Mutations in a minibinder designed against a DUF3088 domain-containing protein

The starting design was a 66-residue minibinder with three helices and no reliably predicted placement on its target, a DUF3088 domain-containing protein from Desulfobacteraceae. All structures and outcomes described here came from a model's predictions, not from measurement.

Target sequence: MGKYTLFMLNPWKEDDKGPFYCPDCGVVEGFFAYSPQIRQKIEIVLVDYPRPRKLVVESLGAENQGCPVLVLDDAAPGFEGTKKSFSTGKTFIDDARLICDYLGAVFDGVKPHP

Starting design: MSEELRRFIEYVRRMLEDPDDGGNDREELEILLKELKRIYKREKDPEARRALMILMAEAIRMLEQQ

Structure prediction before any mutation:
Amino acid sequence: MGKYTLFMLNPWKEDDKGPFYCPDCGVVEGFFAYSPQIRQKIEIVLVDYPRPRKLVVESLGAENQGCPVLVLDDAAPGFEGTKKSFSTGKTFIDDARLICDYLGAVFDGVKPHP
Amino acid sequence: MSEELRRFIEYVRRMLEDPDDGGNDREELEILLKELKRIYKREKDPEARRALMILMAEAIRMLEQQ
């Protein structure tokens, strides 16, 4: 019924350097490489690097713009390490490793080694 | 003070002290000021209200200087 949204960064350039990709987003992409069926259960939204990251701000407030970030479904089970947006009240996980742990547990996927 | 309010206040303080060189500082500052005003209207704890007022005053000052 509810929906999980995962914000991740598009690659970006800095002046005449790059392109770069977000290494923490790569951790989550690695999880999907081993649990590809789970990617289809999540709304993945790619945003550009410069702040304000408007779609992230809309969902989690300006104070929580880090990526990757998983916005939890309203009925999502409790999980150690989740945070709550003061601005919007939505719960989220903003740590790449914890995102993989959570998705692996909730969707019965391939979990990262502890 | 709640952990999420603490994170919000700390984020605003850091942004006001050392704005992101690569970001859109004015646009982000305007968003933060709007959020600060909204939060201040609801907040009842005197210590939190005082902290929010200080941040709002600083944000307004910075917007007037741009």

Each mutant was made from the best design so far and compared with it. Residues belong to the binder unless identified as the target's.

The first mutant, E27Q/L32F, removed a charge and enlarged a hydrophobic side chain in helix 2, where neither original residue had a dependable target contact. It ranked lower than the starting design. Its placement remained uncertain, so no contact could explain the drop.

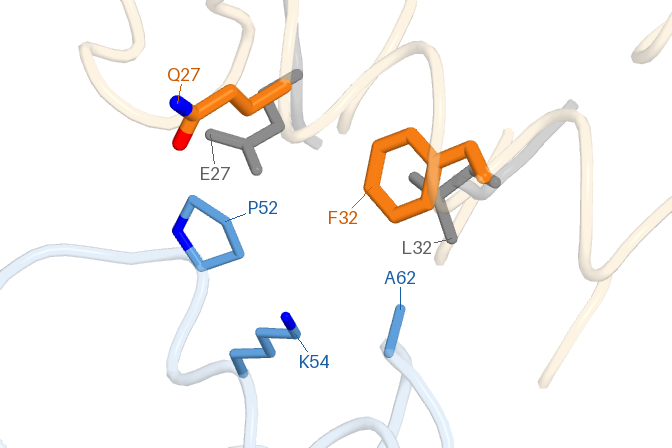
E27Q/L32F near target P52, K54 and A62, with old side chains in gray, new ones in orange and target residues in blue. Only one of the repeated predictions is pictured each time, with dashes for its possible hydrogen bonds; some don't hold up in repeat predictions, and the text doesn't count them.

E4Q/F8Y/R42Q altered two positions in helix 1 and one in helix 2, none with a known partner on the target. The combination was predicted to impair binding. Exchanging two charges for amides and adding a ring hydroxyl left the binder without a defined position.

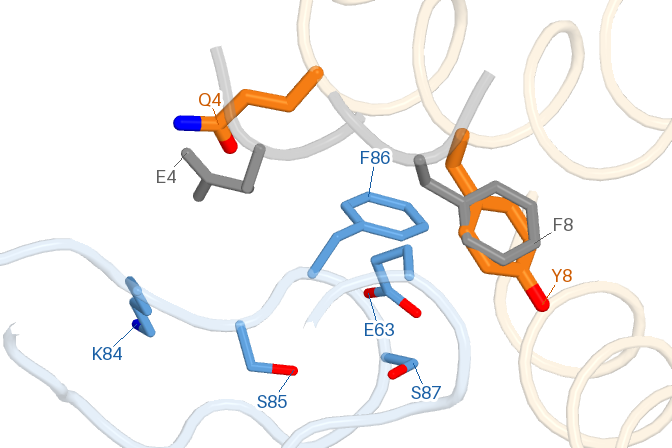
F8Y and E4Q with target E63, K84, S85, F86 and S87.

M15E replaced a helix 1 methionine, whose contacts were likewise undefined, with an acidic residue. This mutant came out behind in the prediction, again with no trustworthy interface to interpret.

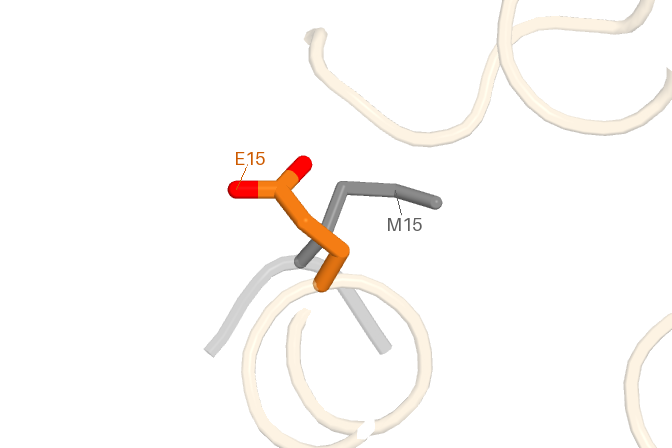
M15E, with no target residue close enough to be drawn.

F8Y/D20K/I31V combined a hydroxyl in helix 1, a charge reversal in the loop after it and a smaller side chain in helix 2, all at sites without established contacts. By the model, it was less likely to bind. The docking was still unresolved, and the three effects could not be separated.

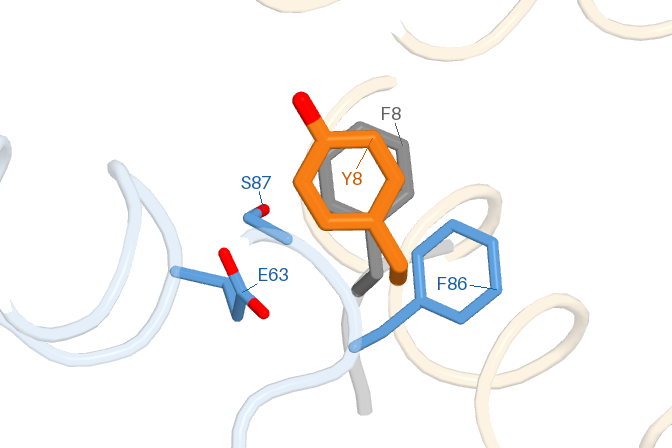
F8Y with target E63, F86 and S87.

G23E added a side chain at a loop glycine that had no assignable contact. The mutant was expected to be a weaker binder. Losing glycine can strain a loop, but without a credible complex that explanation was speculative.

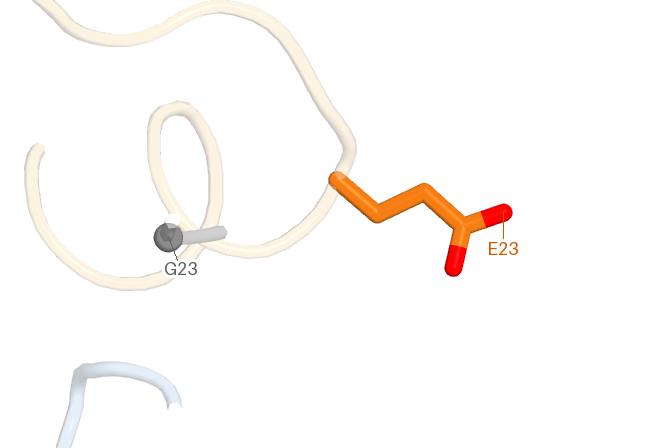
G23E, with the old binder laid onto the new pose and no target residue near enough to be drawn.

Y11F/D25N/I39H changed helix 1, the loop and helix 2 of the still unplaced starting design. It was predicted to improve binding and became the best design so far. The binder now had a definite position: F11 lay against target A62 and E63, N25 hydrogen-bonded to the backbone of target R51, and H39 rested on target F86 and S87, hydrogen-bonding to the serine. These separate footholds plausibly fixed the orientation together, though no mutation could be credited individually.

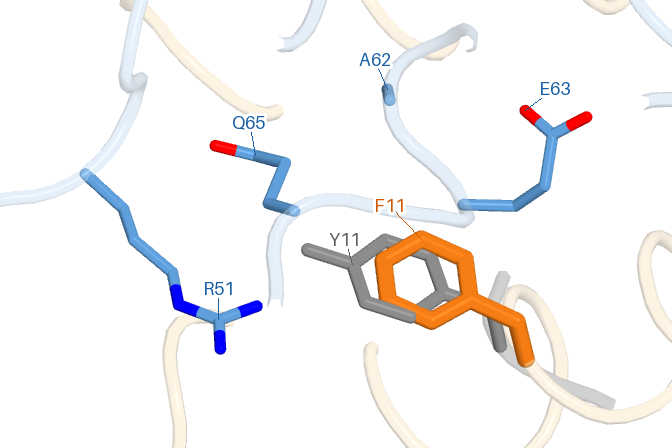
Y11F with target R51, A62, E63 and Q65.

L5M/F8Y concerned two helix 1 residues that touched target F86, with F8 also meeting target E63. The mutant ranked higher, and both mutations were kept. M5 and Y8 retained the same partners. Elsewhere, E28 settled against target P52 and E35 against target S87, while E4 and R7 left target K84 and K83, respectively. A small reseating of the helices may have supplied the gain. F8Y had appeared in two lower-ranked mutants, but with other mutations and in an undocked binder.

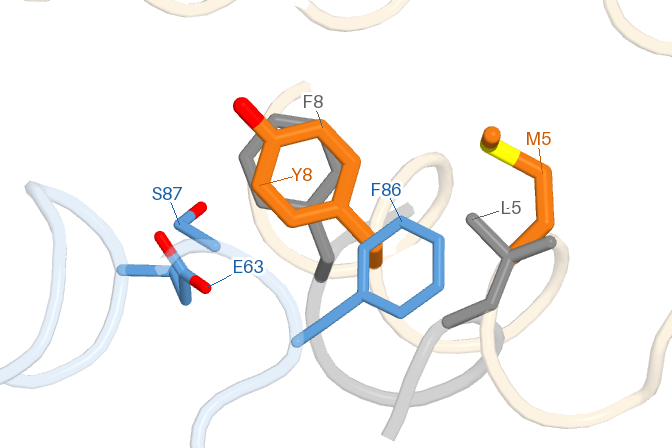
F8Y and L5M with target E63, F86 and S87.

Y8M substituted a flexible chain for the ring lying against target E63 and F86. It came out far behind in the prediction, and the binder no longer docked reliably. Since both phenylalanine and tyrosine had supported a defined complex, this single mutation suggested that the site needed a broad, rigid aromatic ring.

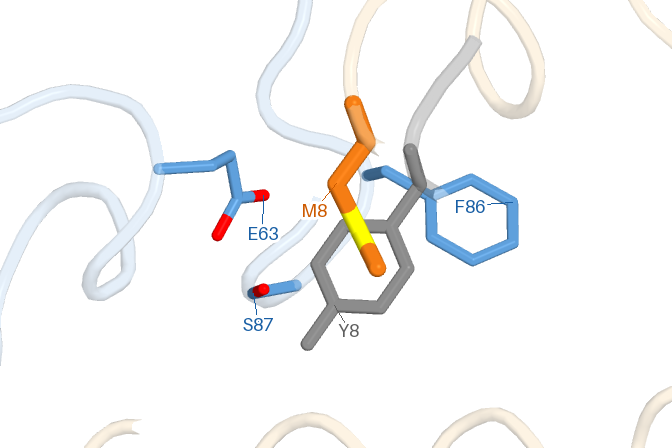
Y8M with target E63, F86 and S87.

M15E/R26P/E28M/I54E spanned all three helices. M15 had only grazed target A62, E63 and Q65, and R26 and I54 had no persistent contact, whereas E28 lay on target P52 and hydrogen-bonded to target Q65. The mutant was expected to be a much stronger binder, and all four mutations were carried forward. M28 stayed on target P52 without the hydrogen bond, E35 lost a hydrogen bond to target S87, and E15, P26 and E54 made no lasting contact. Methionine may suit the nonpolar proline ring better than glutamate, but effects of the other mutations on the binder's fold could also have contributed.

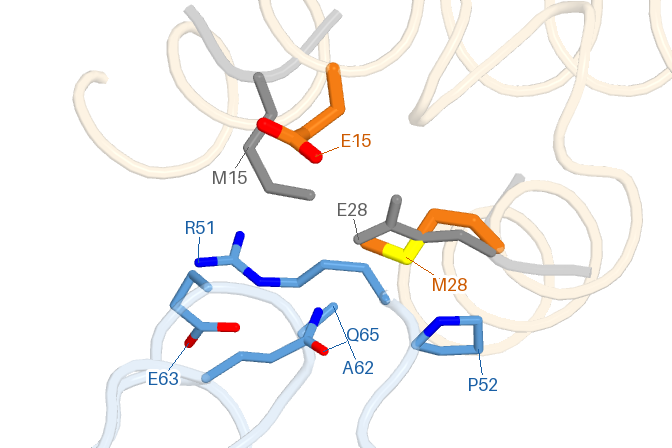
E28M and M15E with target R51, P52, A62, E63 and Q65.

H39W/R42H changed the late part of helix 2, where H39 contacted target F86 and S87 and R42 just brushed the same serine. The model judged this mutant less likely to bind. W39 retained only target F86, and H42 had no regular partner. The larger ring apparently could not reproduce histidine's hydrogen bond to target S87, a likely cost.

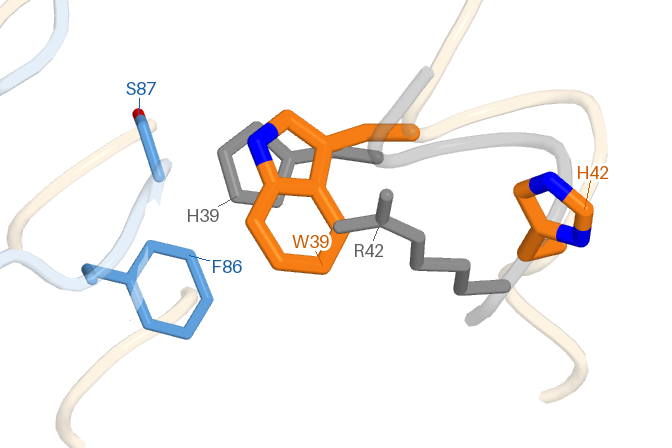
H39W and R42H with target F86 and S87.

E27L/E35D replaced two helix 2 glutamates. E27 touched target P52 and formed a salt bridge with target K54. E35 lay along target G61, A62 and S87 and hydrogen-bonded to the alanine's backbone, close to the like-charged target E63. The pair was predicted to impair binding severely. L27 kept the proline contact but could not form the salt bridge. The shorter D35 kept the hydrogen bond and the unfavorable acidic neighbor while losing the packing. Either loss could have mattered.

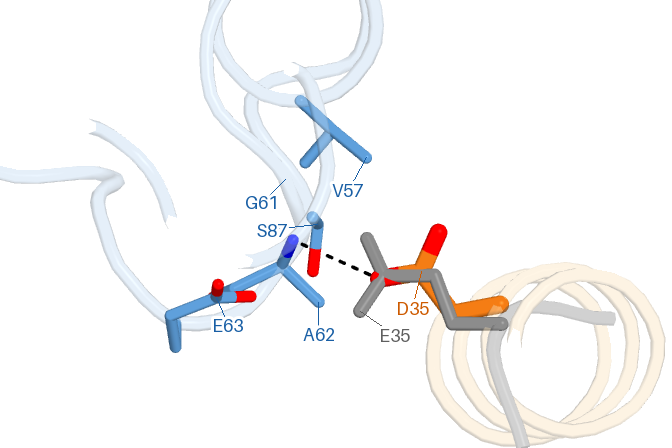
E35D with target V57, G61, A62, E63 and S87.

In Y8F/D21S/I31L, the original residues sat against target E63 and F86 (Y8), at the fringe of target R51 (D21) and on target P52 (I31). The mutant ranked lower. F8 kept its partners, S21 made no consistent contact, L31 additionally reached target V57, and E35 regained its hydrogen bond to target S87. These contacts did not readily explain the decline, although removing an acid near the target's arginine may have played a part.

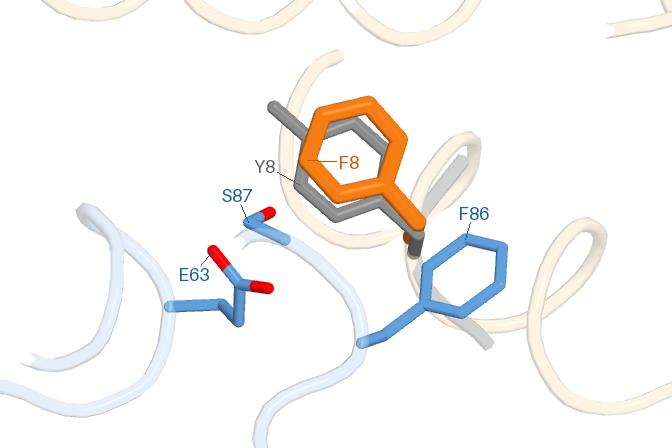
Y8F with target E63, F86 and S87.

E4M/M5R/I31Y altered two residues bordering target F86 and the isoleucine on target P52. The result was expected to be a far weaker binder. Yet contacts spread: M4 added target K84, Y31 added target K54 and V57, and E35 hydrogen-bonded to target S87, while R5 remained on target F86. A charge at the formerly nonpolar position 5, or crowding by the tyrosine, might have outweighed these additions.

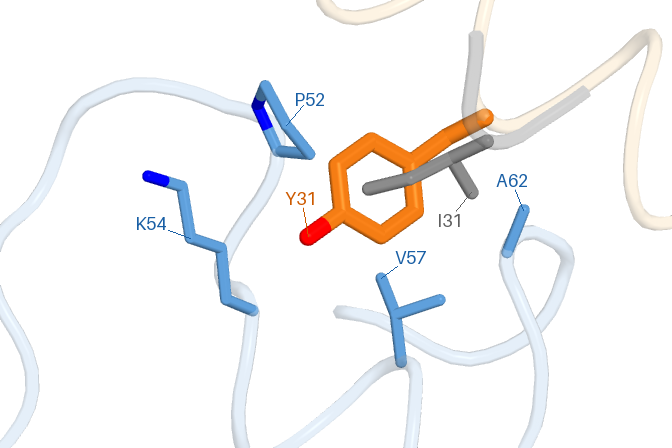
I31Y with target P52, K54, V57 and A62.

E4D/N25Y/M28W/E35V changed four interface residues: E4 on target F86, N25 bonded to the target R51 backbone, M28 on target P52, and E35 along target G61, A62 and S87. It fell far behind in the prediction and lost its defined placement. Replacing two hydrogen-bonding side chains while introducing two bulky rings probably disturbed too much at once, but no single cause could be identified.

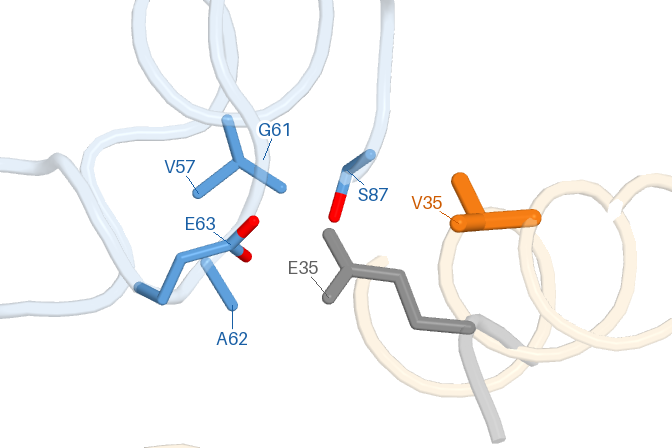
E35V with target V57, G61, A62, E63 and S87.

I31V/M53A trimmed the helix 2 residue on target P52 and a helix 3 methionine with no sustained target contact. By the model, this mutant was more likely to bind, and it became the best design so far. V31 touched both target P52 and V57, while A53 remained outside the interface. Leucine and tyrosine had also reached target V57 in lower-ranked mutants, so that contact alone was an insufficient explanation. Valine's compactness may have allowed a better fit, or M53A may have acted indirectly.

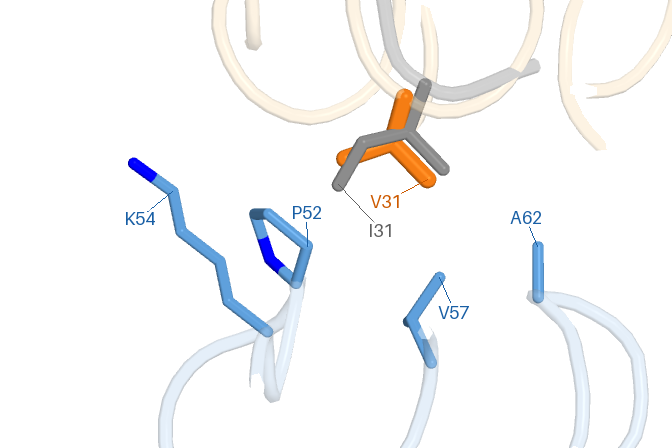
I31V with target P52, K54, V57 and A62.

D20K, this time alone, reversed the charge of a loop residue that had no stable target contact. It was predicted to improve binding and was retained. K20 lay against target R51 despite their like charges. Its neighbor D21 gained packing and a hydrogen bond with target Y49, as well as a backbone-to-backbone hydrogen bond with target R51. The benefit therefore seemed to come from better seating of the loop.

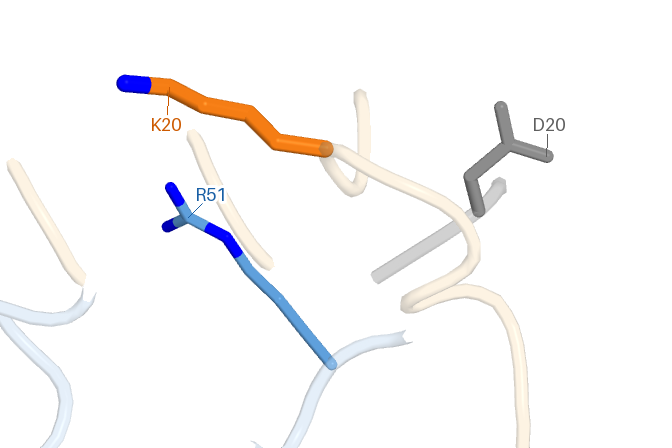
D20K with target R51, the old binder laid onto the new pose.

K20Q neutralized the lysine resting beside target R51. Predicted binding was essentially unchanged, and K20 was kept. Q20 touched the same arginine without the charge repulsion. The earlier gain thus probably reflected a longer side chain or the removal of aspartate, rather than a need for positive charge.

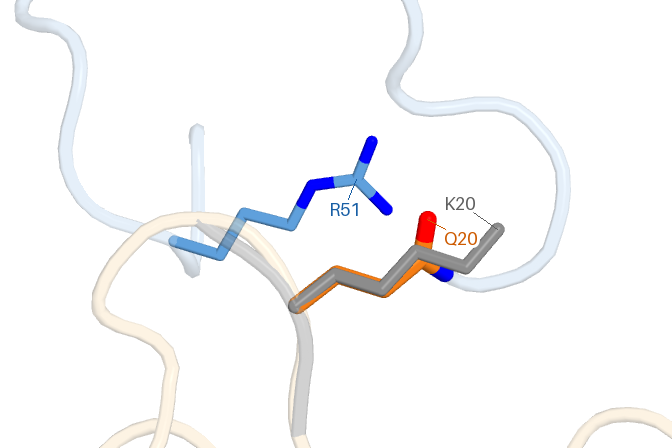
K20Q with target R51.

E27S/E35D shortened the glutamate that touched target P52 and paired with target K54, along with the one lying across target G61, A62 and S87. The mutant ranked far lower. S27 kept only the proline contact, and D35 again held its backbone hydrogen bond but lost its packing. K20 and D21 also lost contacts with target R51 and Y49, respectively, and a new hydrogen bond from R42 to the target S87 backbone evidently did not compensate. As in E27L/E35D, the salt bridge and the reach of E35 disappeared together, leaving their separate importance unresolved.

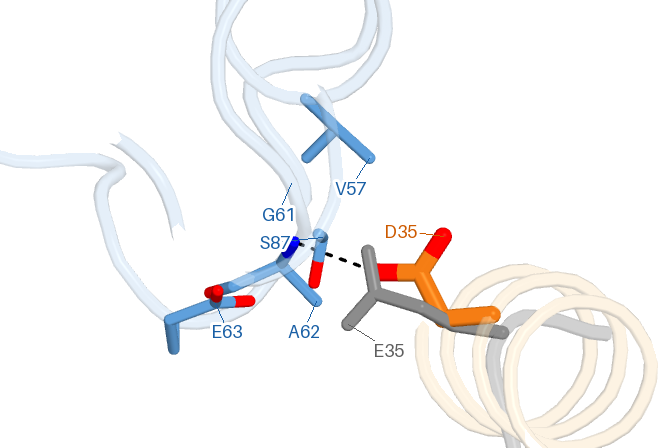
E35D with target V57, G61, A62, E63 and S87.

The best design overall carried L5M/F8Y/Y11F/M15E/D20K/D25N/R26P/E28M/I31V/I39H/M53A/I54E. It ranked far above the starting design and had a confidently predicted interface.

Final design: MSEEMRRYIEFVRRELEDPKDGGNNPEMLEVLLKELKRHYKREKDPEARRALAELMAEAIRMLEQQ

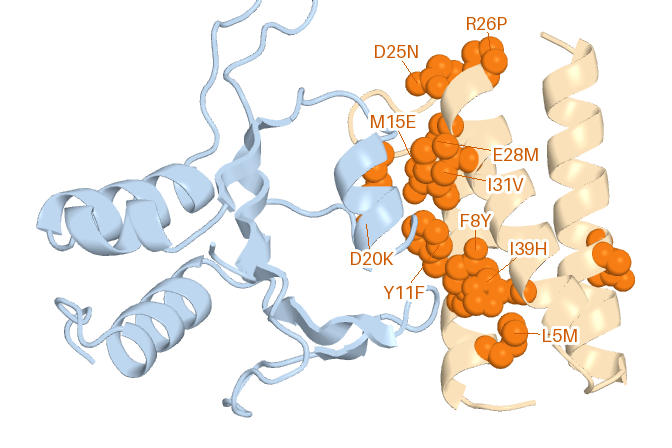
The whole final complex, with the target in pale blue, the binder in pale orange and side chains that differ from the start as orange spheres.

The predictions favored a binder that gripped a mostly loop-formed target surface with two helices and their connecting loop. In helix 1, they favored an aromatic ring at position 8 against target E63 and F86, supported by E4 and M5 on target F86 and by F11 on target A62 and E63. In the loop, lysine or glutamine suited position 20, N25 bonded to the target R51 backbone, and acidic D21 hydrogen-bonded to target Y49 and formed salt bridges with target R51 and R53. In helix 2, the preferred designs had nonpolar M28 and compact V31 on target P52, E27 paired with target K54, a full-length glutamate at 35 along target G61, A62 and S87, and histidine at 39 hydrogen-bonded to target S87.

The model most clearly disfavored losing the ring at position 8. It also disfavored combinations that replaced both E27 and E35, put arginine at 5, or introduced large rings at 25, 28, 31 or 39, although those mutations were never tested singly. Additional contacts alone did not ensure better predicted binding.